# A nanobody against RimM, one step at a time

Let's begin with the surface our nanobody covers. It lies on the bacterial ribosome maturation factor RimM, where strands and neighbouring loops display aromatic and aliphatic side chains among glutamines and charged groups.

Here is the target: MADKSGQRLVVLGRISGLHGVQGWVKIFSHTDPREGIVKYTPWLIRRDGKWEGIKVVSGRRHGKTVVAKIEGVNDRNQAAELLECDIAVERSQLPPSSQDDYYWTDLENLSVQTVDGELLGRIDYLFETGSNDVMVVQGERQRLIPFIEPDVVKQVDLENGLMVVDWDPEF

And here is the starting binder: QVQLVESGGGLVQAGGSLRLSCAASGIISSFDVMAWYRQDPGKQRALVARITRGGSTRYDDSVKGRFTISRDNAKNTVHLQMNSLKPEDTAVYYCNALDFEDLRAYWGQGTQVTVSS

Computed backbone of the complex, before any changes:
């Protein structure tokens, strides 16, 4: 259903905890504003390597986190089965991305090469810092490359699975 | 100079448990990310689990519910509690630590985990 139907999934958050005894869950959300994640329905959660749809009945901001009520999840035991599941939506539910804006799941596994064509490896994951996001690139060795456009990242070609960086391969 | 020293590997029967530990030596304040990777024979090194300075965790799907990563920021240590071990968990396990200020990645030498049937 998910990727074989020509649909791409975007991870927007994670079920990070339990809230109360009536089956509500806490959500670590990557959306801005954080509670925006509840507007994208249905959510797809990853279990046993497969994406499954769930319906969000209600949700709201709760302090620094978001709490949500999921249809059919009515007690703590049922809610606990969802802990640590990633939350994704179909890309069609999101505004179209611009050339300069990328979802991190789009960047994972891209080949990374220098402007001179030297292959550095593939993006394993990205990590948000207080300043610039950092790409963890796995190749001959692990490299940490800041995601800075246009100074470092010169091209992102999602169709061909390629990123071009202005980076010293000896760094 | 920073060094990562792993311990706790070894031979264990299926269904058993092991606890891996990794301690950093040298002059450091704290790592932004600490992680465990494993390398199966004939395959590339793959993430098993990672943990941020603030305690946020991520696990590979194959180990969720069986493995638990934890860290002690004051001691600059990271641990991997491995329960319900399976023969497919057999691999060399590597400690990894990332310093985003200096853009440096550190690796341990690896510790062998062998799970017999």
């Amino acid at each position: 259903m998910a990727d074989k139907s020509g649909q791409r999934l975007v991870v927007l958050g994670r079920i990070s905890g339990l809230h109360g005894v009536q089956g509500w869950v806490k959500i670590f959300s990557h959306t801005d504003p954080r509670e925006g994640i509840v507007k994208y329905t249905p959510w797809l959660i990853r279990r046993d390597g497969k994406w499954e749809g769930i319906k969000v009945v209600s949700g709201r901001r709760h302090g620094k986190t978001v709490v949500a009520k999921i249809e059919g999840v009515n007690d703590r035991n049922q809610a606990a089965e969802l802990l640590e599941c990633d939350i994704a939506v179909e890309r069609s539910q999101l505004p179209p991305s611009s050339q300069d804006d990328y979802y991190w799941t789009d960047l994972e596994n891209l080949s990374v090469q220098t402007v001179d064509g030297e292959l550095l490896g593939r993006i394993d994951y990205l990590f948000e810092t207080g300043s610039n996001d950092v790409m963890v690139v796995q190749g001959e060795r692990q490299r940490l490359i800041p995601f800075i456009e246009p100074d470092v990242v010169k091209q992102v070609d999602l169709e061909n699975g390629l990123m071009v960086v202005d980076w010293d391969p000896e760094f | 100079q920073v060094q990562l020293v792993e311990s706790g590997g070894g031979l264990v029967q299926a269904g058993g448990s092991l606890r891996l530990s990794c301690a950093a030596s040298g002059i450091i304040s704290s790592f932004d990310v600490m992680a465990w990777y494993r390398q199966d024979p004939g395959k590339q090194r793959a993430l098993v689990a990672r943990i941020t300075r603030g305690g946020s965790t991520r696990y590979d799907d194959s180990v969720k519910g069986r493995f638990t990563i934890s860290r002690d920021n004051a001691k600059n240590t990271v641990h991997l509690q491995m329960n319900s071990l399976k023969p497919e968990d057999t691999a060399v396990y590597y400690c990894n630590a990332l310093d985003f200020e200096d853009l440096r990645a550190y690796w341990g030498q690896g510790t062998q985990v062998t799970v017999s049937s």

Numbering runs sequentially along each chain, without an antibody scheme. At the outset, the binder's CDR3 covers the target's Phe127, Leu144, Trp167 and Phe171, its CDR2 reaches Tyr125, and its Asn96 hydrogen-bonds to the target's Gln142. Every structure and outcome here is computed, with nothing measured. Each step modifies the best design so far and is compared with it.

## 1. F100V

According to the prediction, the F100V variant binds better than the starting design. In CDR3, valine keeps phenylalanine's contacts with the target's Phe127, Thr129 and Val134, but gives up Leu144. The binder's Leu47 now reaches target Tyr125, and its Leu98 replaces its Thr52 against Phe127. Perhaps the smaller side chain lets its neighbours settle. We keep it.

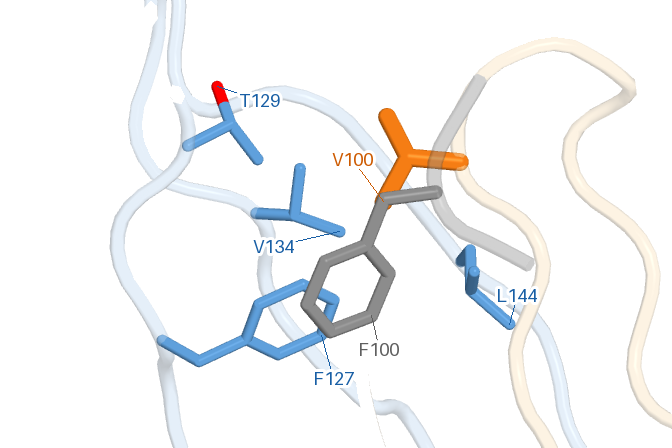
F100V beside Phe127, Thr129, Val134 and Leu144, with the old side chain gray, the new one orange and target residues blue. These views use one predicted model apiece and draw its polar contacts as dashes; the text goes by what most predictions agree on, which may be fewer bonds.

## 2. R58K, L98P, D102N and A105P

Carrying R58K, L98P, D102N and A105P, the binder is expected to bind more strongly. The pose shifts. In CDR2, Arg58 has no steady partner by this stage, whereas lysine forms a salt bridge with the target's Glu108 and a hydrogen bond to its Asp124 backbone.

In CDR3, Pro98 retains contact with the target's Phe127 and Leu144, Pro105 stays against Gln142, and Asn102 just grazes Phe171. The prolines may stiffen the loop, but we cannot separate the contributions. All four changes go forward.

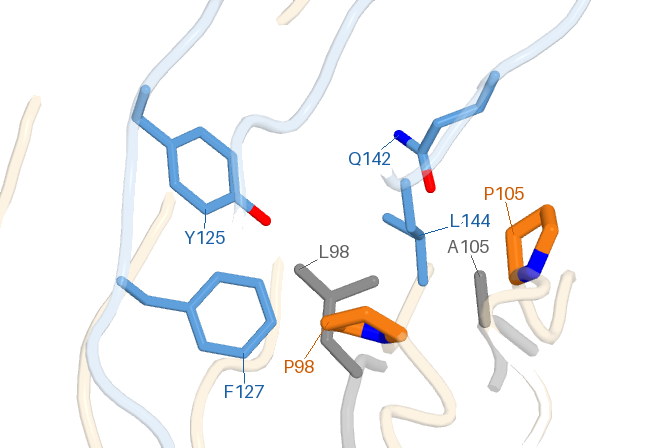
L98P and A105P near the target's Tyr125, Phe127, Gln142 and Leu144, with the old binder overlaid on the new pose.

## 3. L103F

L103F is predicted to weaken binding. This CDR3 leucine nestles against the target's Leu144, Trp167 and Phe171; phenylalanine trades Trp167 for Pro146. Both side chains are hydrophobic, so the patch seems sensitive to shape. Leucine stays.

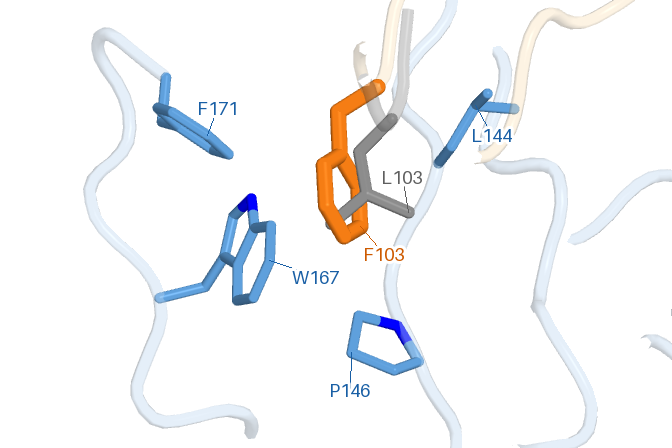
L103F among the target's Leu144, Pro146, Trp167 and Phe171.

## 4. G54R, K58Y, Y59R and R104F

In the prediction, the variant with G54R, K58Y, Y59R and R104F binds far worse. Tyrosine at binder position 58 loses the links to the target's Glu108 and Asp124. CDR2 positions 54 and 59 have no steady partner before or after, and CDR3 position 104 still only brushes target Leu144. The missing lysine is the likeliest cause, though it is not isolated. We discard the set.

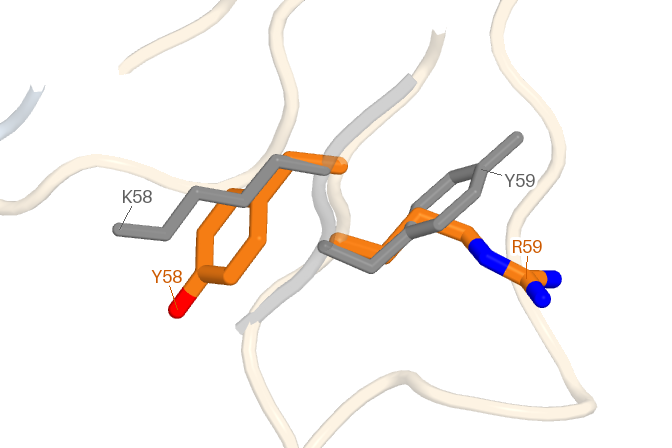
K58Y and Y59R, with no target residue close enough to draw.

## 5. T52H, K58H, Y59A and V100T

With T52H, K58H, Y59A and V100T, we expect a weaker binder. Histidine, shorter than lysine and mostly uncharged, again loses position 58's links and merely skims the target's Arg46. His52 brushes target Glu128, and position 59 remains unengaged. Thr100 keeps the target's Phe127 and Thr129 and adds Val134, but brings a hydroxyl to a largely nonpolar spot. The binder's Arg50 takes over the Glu108 salt bridge, apparently without making up the loss. None is kept.

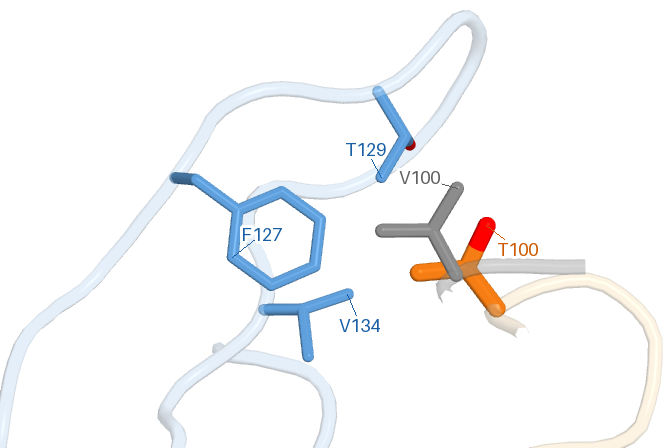
V100T beside the target's Phe127, Thr129 and Val134.

## 6. R53I

R53I leaves predicted binding about the same. Neither side chain at this CDR2 position holds a steady contact with RimM, which may be why removing a charge matters so little. We stay with arginine.

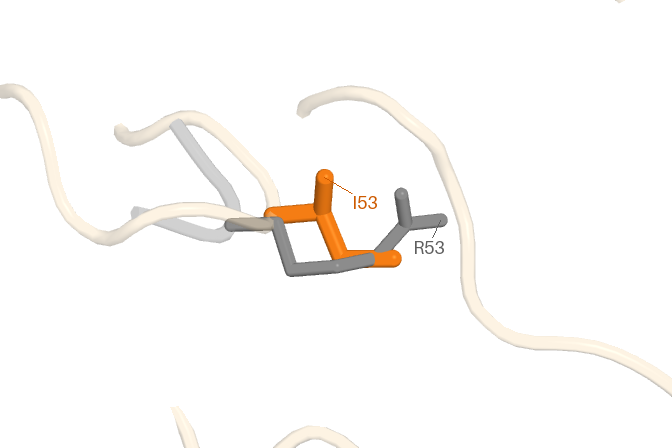
R53I, with no target residue near enough to show.

## 7. V33T

The V33T variant is computed to bind less well. Val33, in CDR1, touches both the target's Tyr125 and Phe127; threonine keeps only Tyr125. The binder's Asp32 also loses Phe127, and its Leu103 slides from Trp167 and Phe171 toward Val134. Threonine is about valine's size, so polarity is the probable problem. Valine stays.

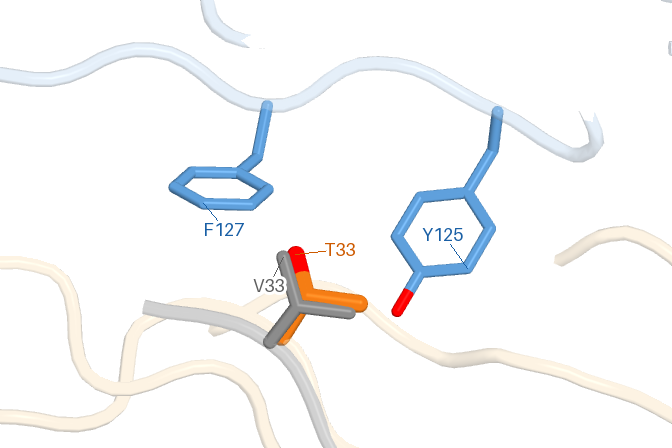
V33T beside the target's Tyr125 and Phe127.

## 8. F31P

Carrying F31P, the nanobody is predicted to be a stronger binder. Yet neither residue at this CDR1 position steadily touches the target. The binder's Leu103 adds target Pro146, and proline might restrain CDR1, but the contacts don't really explain the gain. This becomes the best design so far.

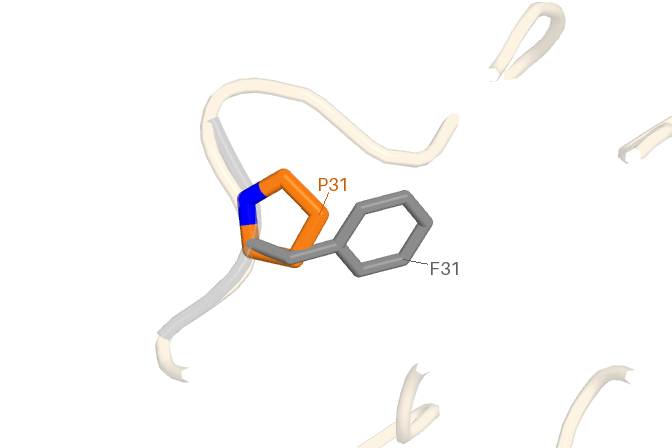
F31P, with no target residue within drawing range.

## 9. L103P

L103P greatly weakens modelled binding. Leucine spans the target's Leu144, Pro146, Trp167 and Phe171, while proline makes only glancing contact with Leu144 and Asp86. The pose shifts, and in the binder's framework Tyr37 loses its hydrogen bond to target Gln142, and Gln44 leaves Gly139 and Glu140. Proline probably lacks the reach and may distort the loop. We keep leucine.

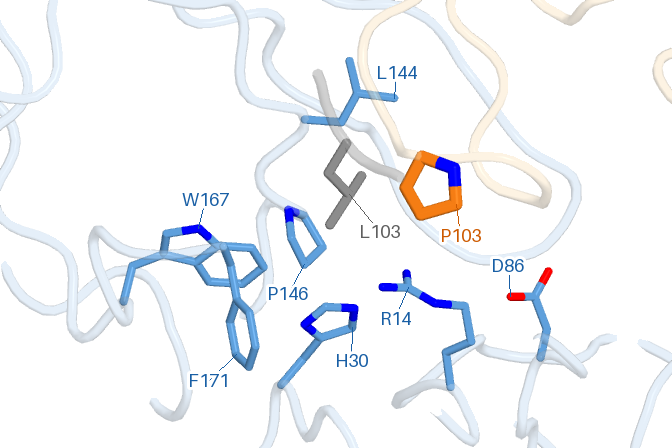
L103P with target residues including Asp86, Leu144, Pro146, Trp167 and Phe171.

## 10. R104D

According to the prediction, the R104D variant binds much as the best design so far does. Both residues only brush the target's Leu144. Even a charge reversal passes unnoticed, suggesting this CDR3 side chain contributes little. Arginine remains.

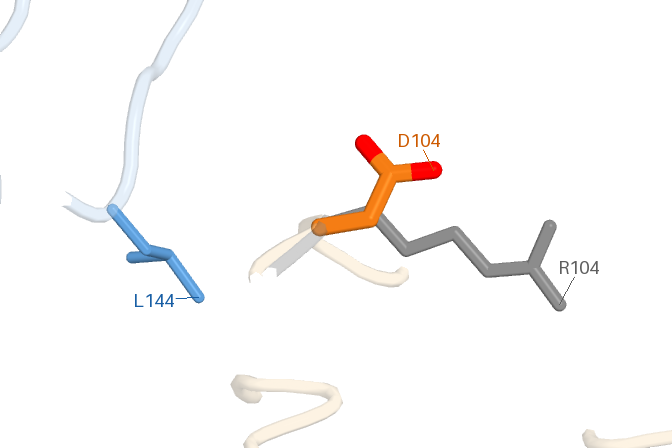
R104D near the target's Leu144.

## 11. V33N

With V33N, the binder is expected to hold less tightly. Like threonine, asparagine keeps the target's Tyr125 and loses Phe127. The binder's Asp32, Leu47 and Leu103 also let go of Phe127, Tyr125 and Trp167, respectively. This supports the idea that these aromatic rings want a nonpolar neighbour, and we retain valine.

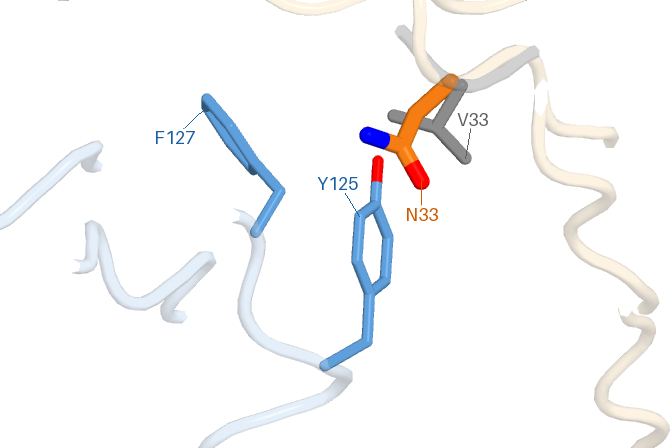
V33N next to the target's Tyr125 and Phe127.

## 12. D32T, P98F, E101Q and L103Y

Together, D32T, P98F, E101Q and L103Y sharply weaken predicted binding. In CDR1, Thr32 still touches the target's Phe127; in CDR3, position 101 stays unengaged. Phe98 adds target Val136 and Gln142 to proline's contacts, but Tyr103 keeps only Leu144. The binder's Lys58 also loses its hydrogen bond to target Asp124 and its close packing with Glu108. Two larger rings may crowd CDR3, although no single change can be blamed. We drop them all.

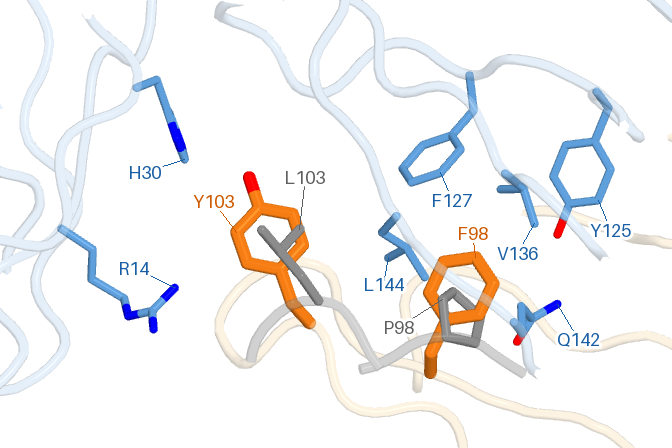
L103Y and P98F with target residues including Phe127, Val136, Gln142 and Leu144.

## 13. N96R

The prediction has the N96R variant binding far worse. Asn96, at the base of CDR3, hydrogen-bonds to the target's Gln142. With arginine, no reliable placement of the binder emerges, so we cannot describe new contacts. A long, charged side chain may simply not fit. Asparagine stays.

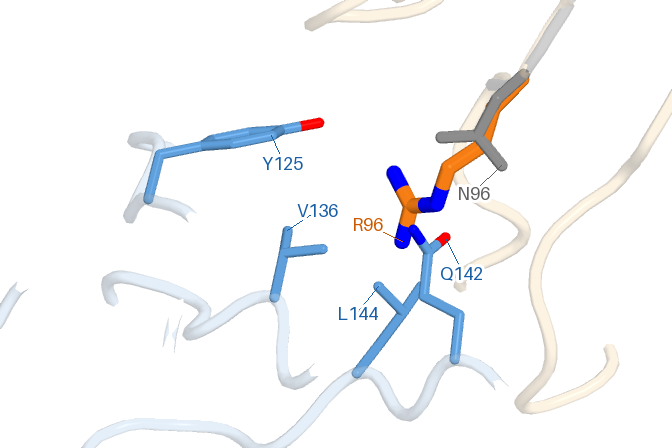
N96R laid onto the earlier pose, near the target's Tyr125, Val136, Gln142 and Leu144.

## 14. E101Y

Carrying E101Y, the binder shows about the same predicted affinity. Glutamate has no steady partner, while tyrosine's backbone hydrogen-bonds to the target's Arg14. Meanwhile the binder's Gln44 loses target Glu140, and its Leu103 loses Pro146. Gain and losses may cancel. We keep glutamate.

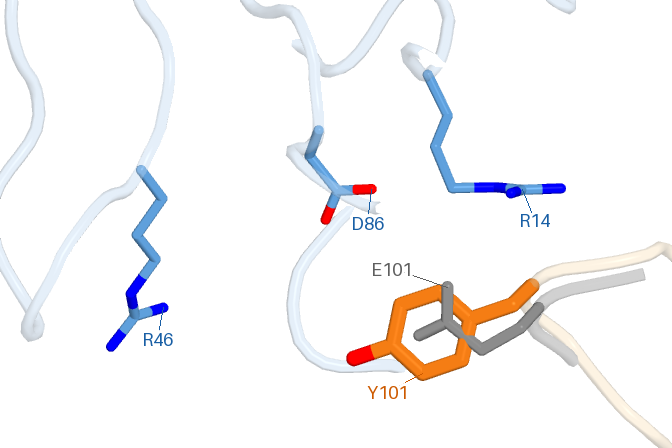
E101Y near the target's Arg14, Arg46 and Asp86.

## 15. N96D

N96D is predicted to weaken binding. Aspartate still hydrogen-bonds to the target's Gln142, so the contacts alone don't account for this. Partly burying a negative charge may be costly. We do not adopt it.

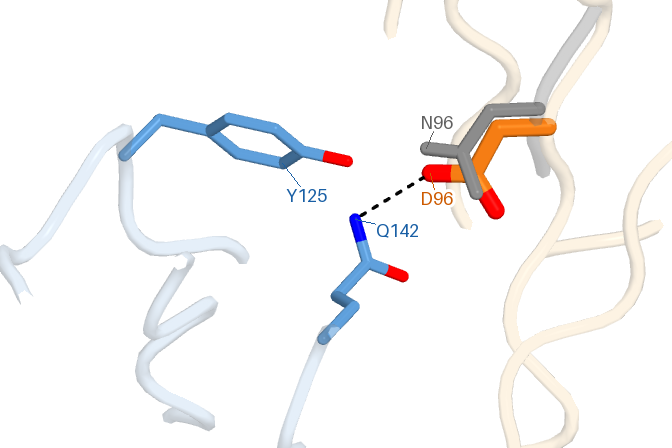
N96D beside the target's Tyr125 and Gln142.

## 16. N96H

By the prediction, the N96H variant also binds worse. Histidine abandons the target's Gln142 to lean against and hydrogen-bond with Tyr125, which the binder's Leu47 no longer touches. The binder's Arg53 gains target Glu84, seemingly too little to compensate. Taken together, the substitutions at position 96 suggest a need for a small, neutral polar group. Asparagine stays.

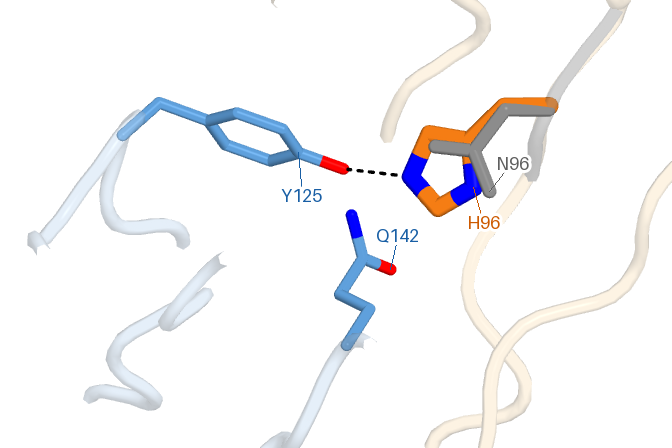
N96H next to the target's Tyr125 and Gln142.

## What this surface asks of a binder

The best design overall comes from step 8 and carries F31P, R58K, L98P, F100V, D102N and A105P. Its interface is confidently modelled, and it is predicted to bind far better than the start.

Here is its sequence: QVQLVESGGGLVQAGGSLRLSCAASGIISSPDVMAWYRQDPGKQRALVARITRGGSTKYDDSVKGRFTISRDNAKNTVHLQMNSLKPEDTAVYYCNAPDVENLRPYWGQGTQVTVSS

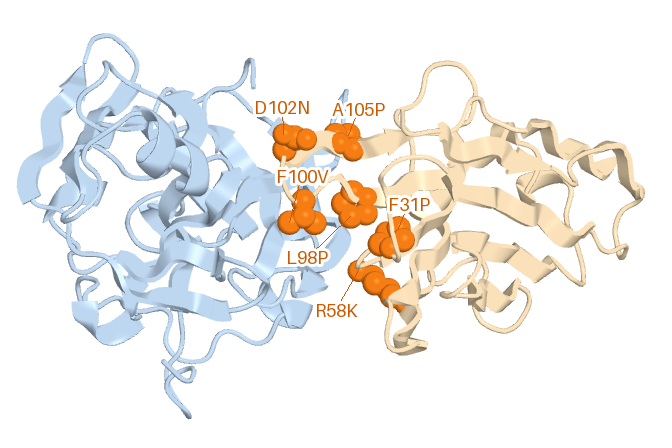
The final complex, with the target pale blue, the binder pale orange and side chains that differ from the start as orange spheres.

The predictions favor modest nonpolar side chains over the target's hydrophobic face: binder Val33 against Tyr125 and Phe127, Val100 against Phe127 and Thr129, and Leu103 against Leu144, Pro146, Trp167 and Phe171. Pro98 and Pro105 fit alongside, though neither is tested alone, and Pro31 appears to help indirectly.

Around that core, they favor a neutral amide at binder position 96 for the target's Gln142 and, on evidence from combined changes, lysine at 58 for Glu108 and Asp124. The framework completes the interface, notably with Tyr37 hydrogen-bonding to the target's Asp124 and Gln142.

Binder positions 53, 101 and 104 tolerate the substitutions tried. What the predictions advise against is polarity at 33, an aromatic ring or proline at 103, and charge or extra bulk at 96.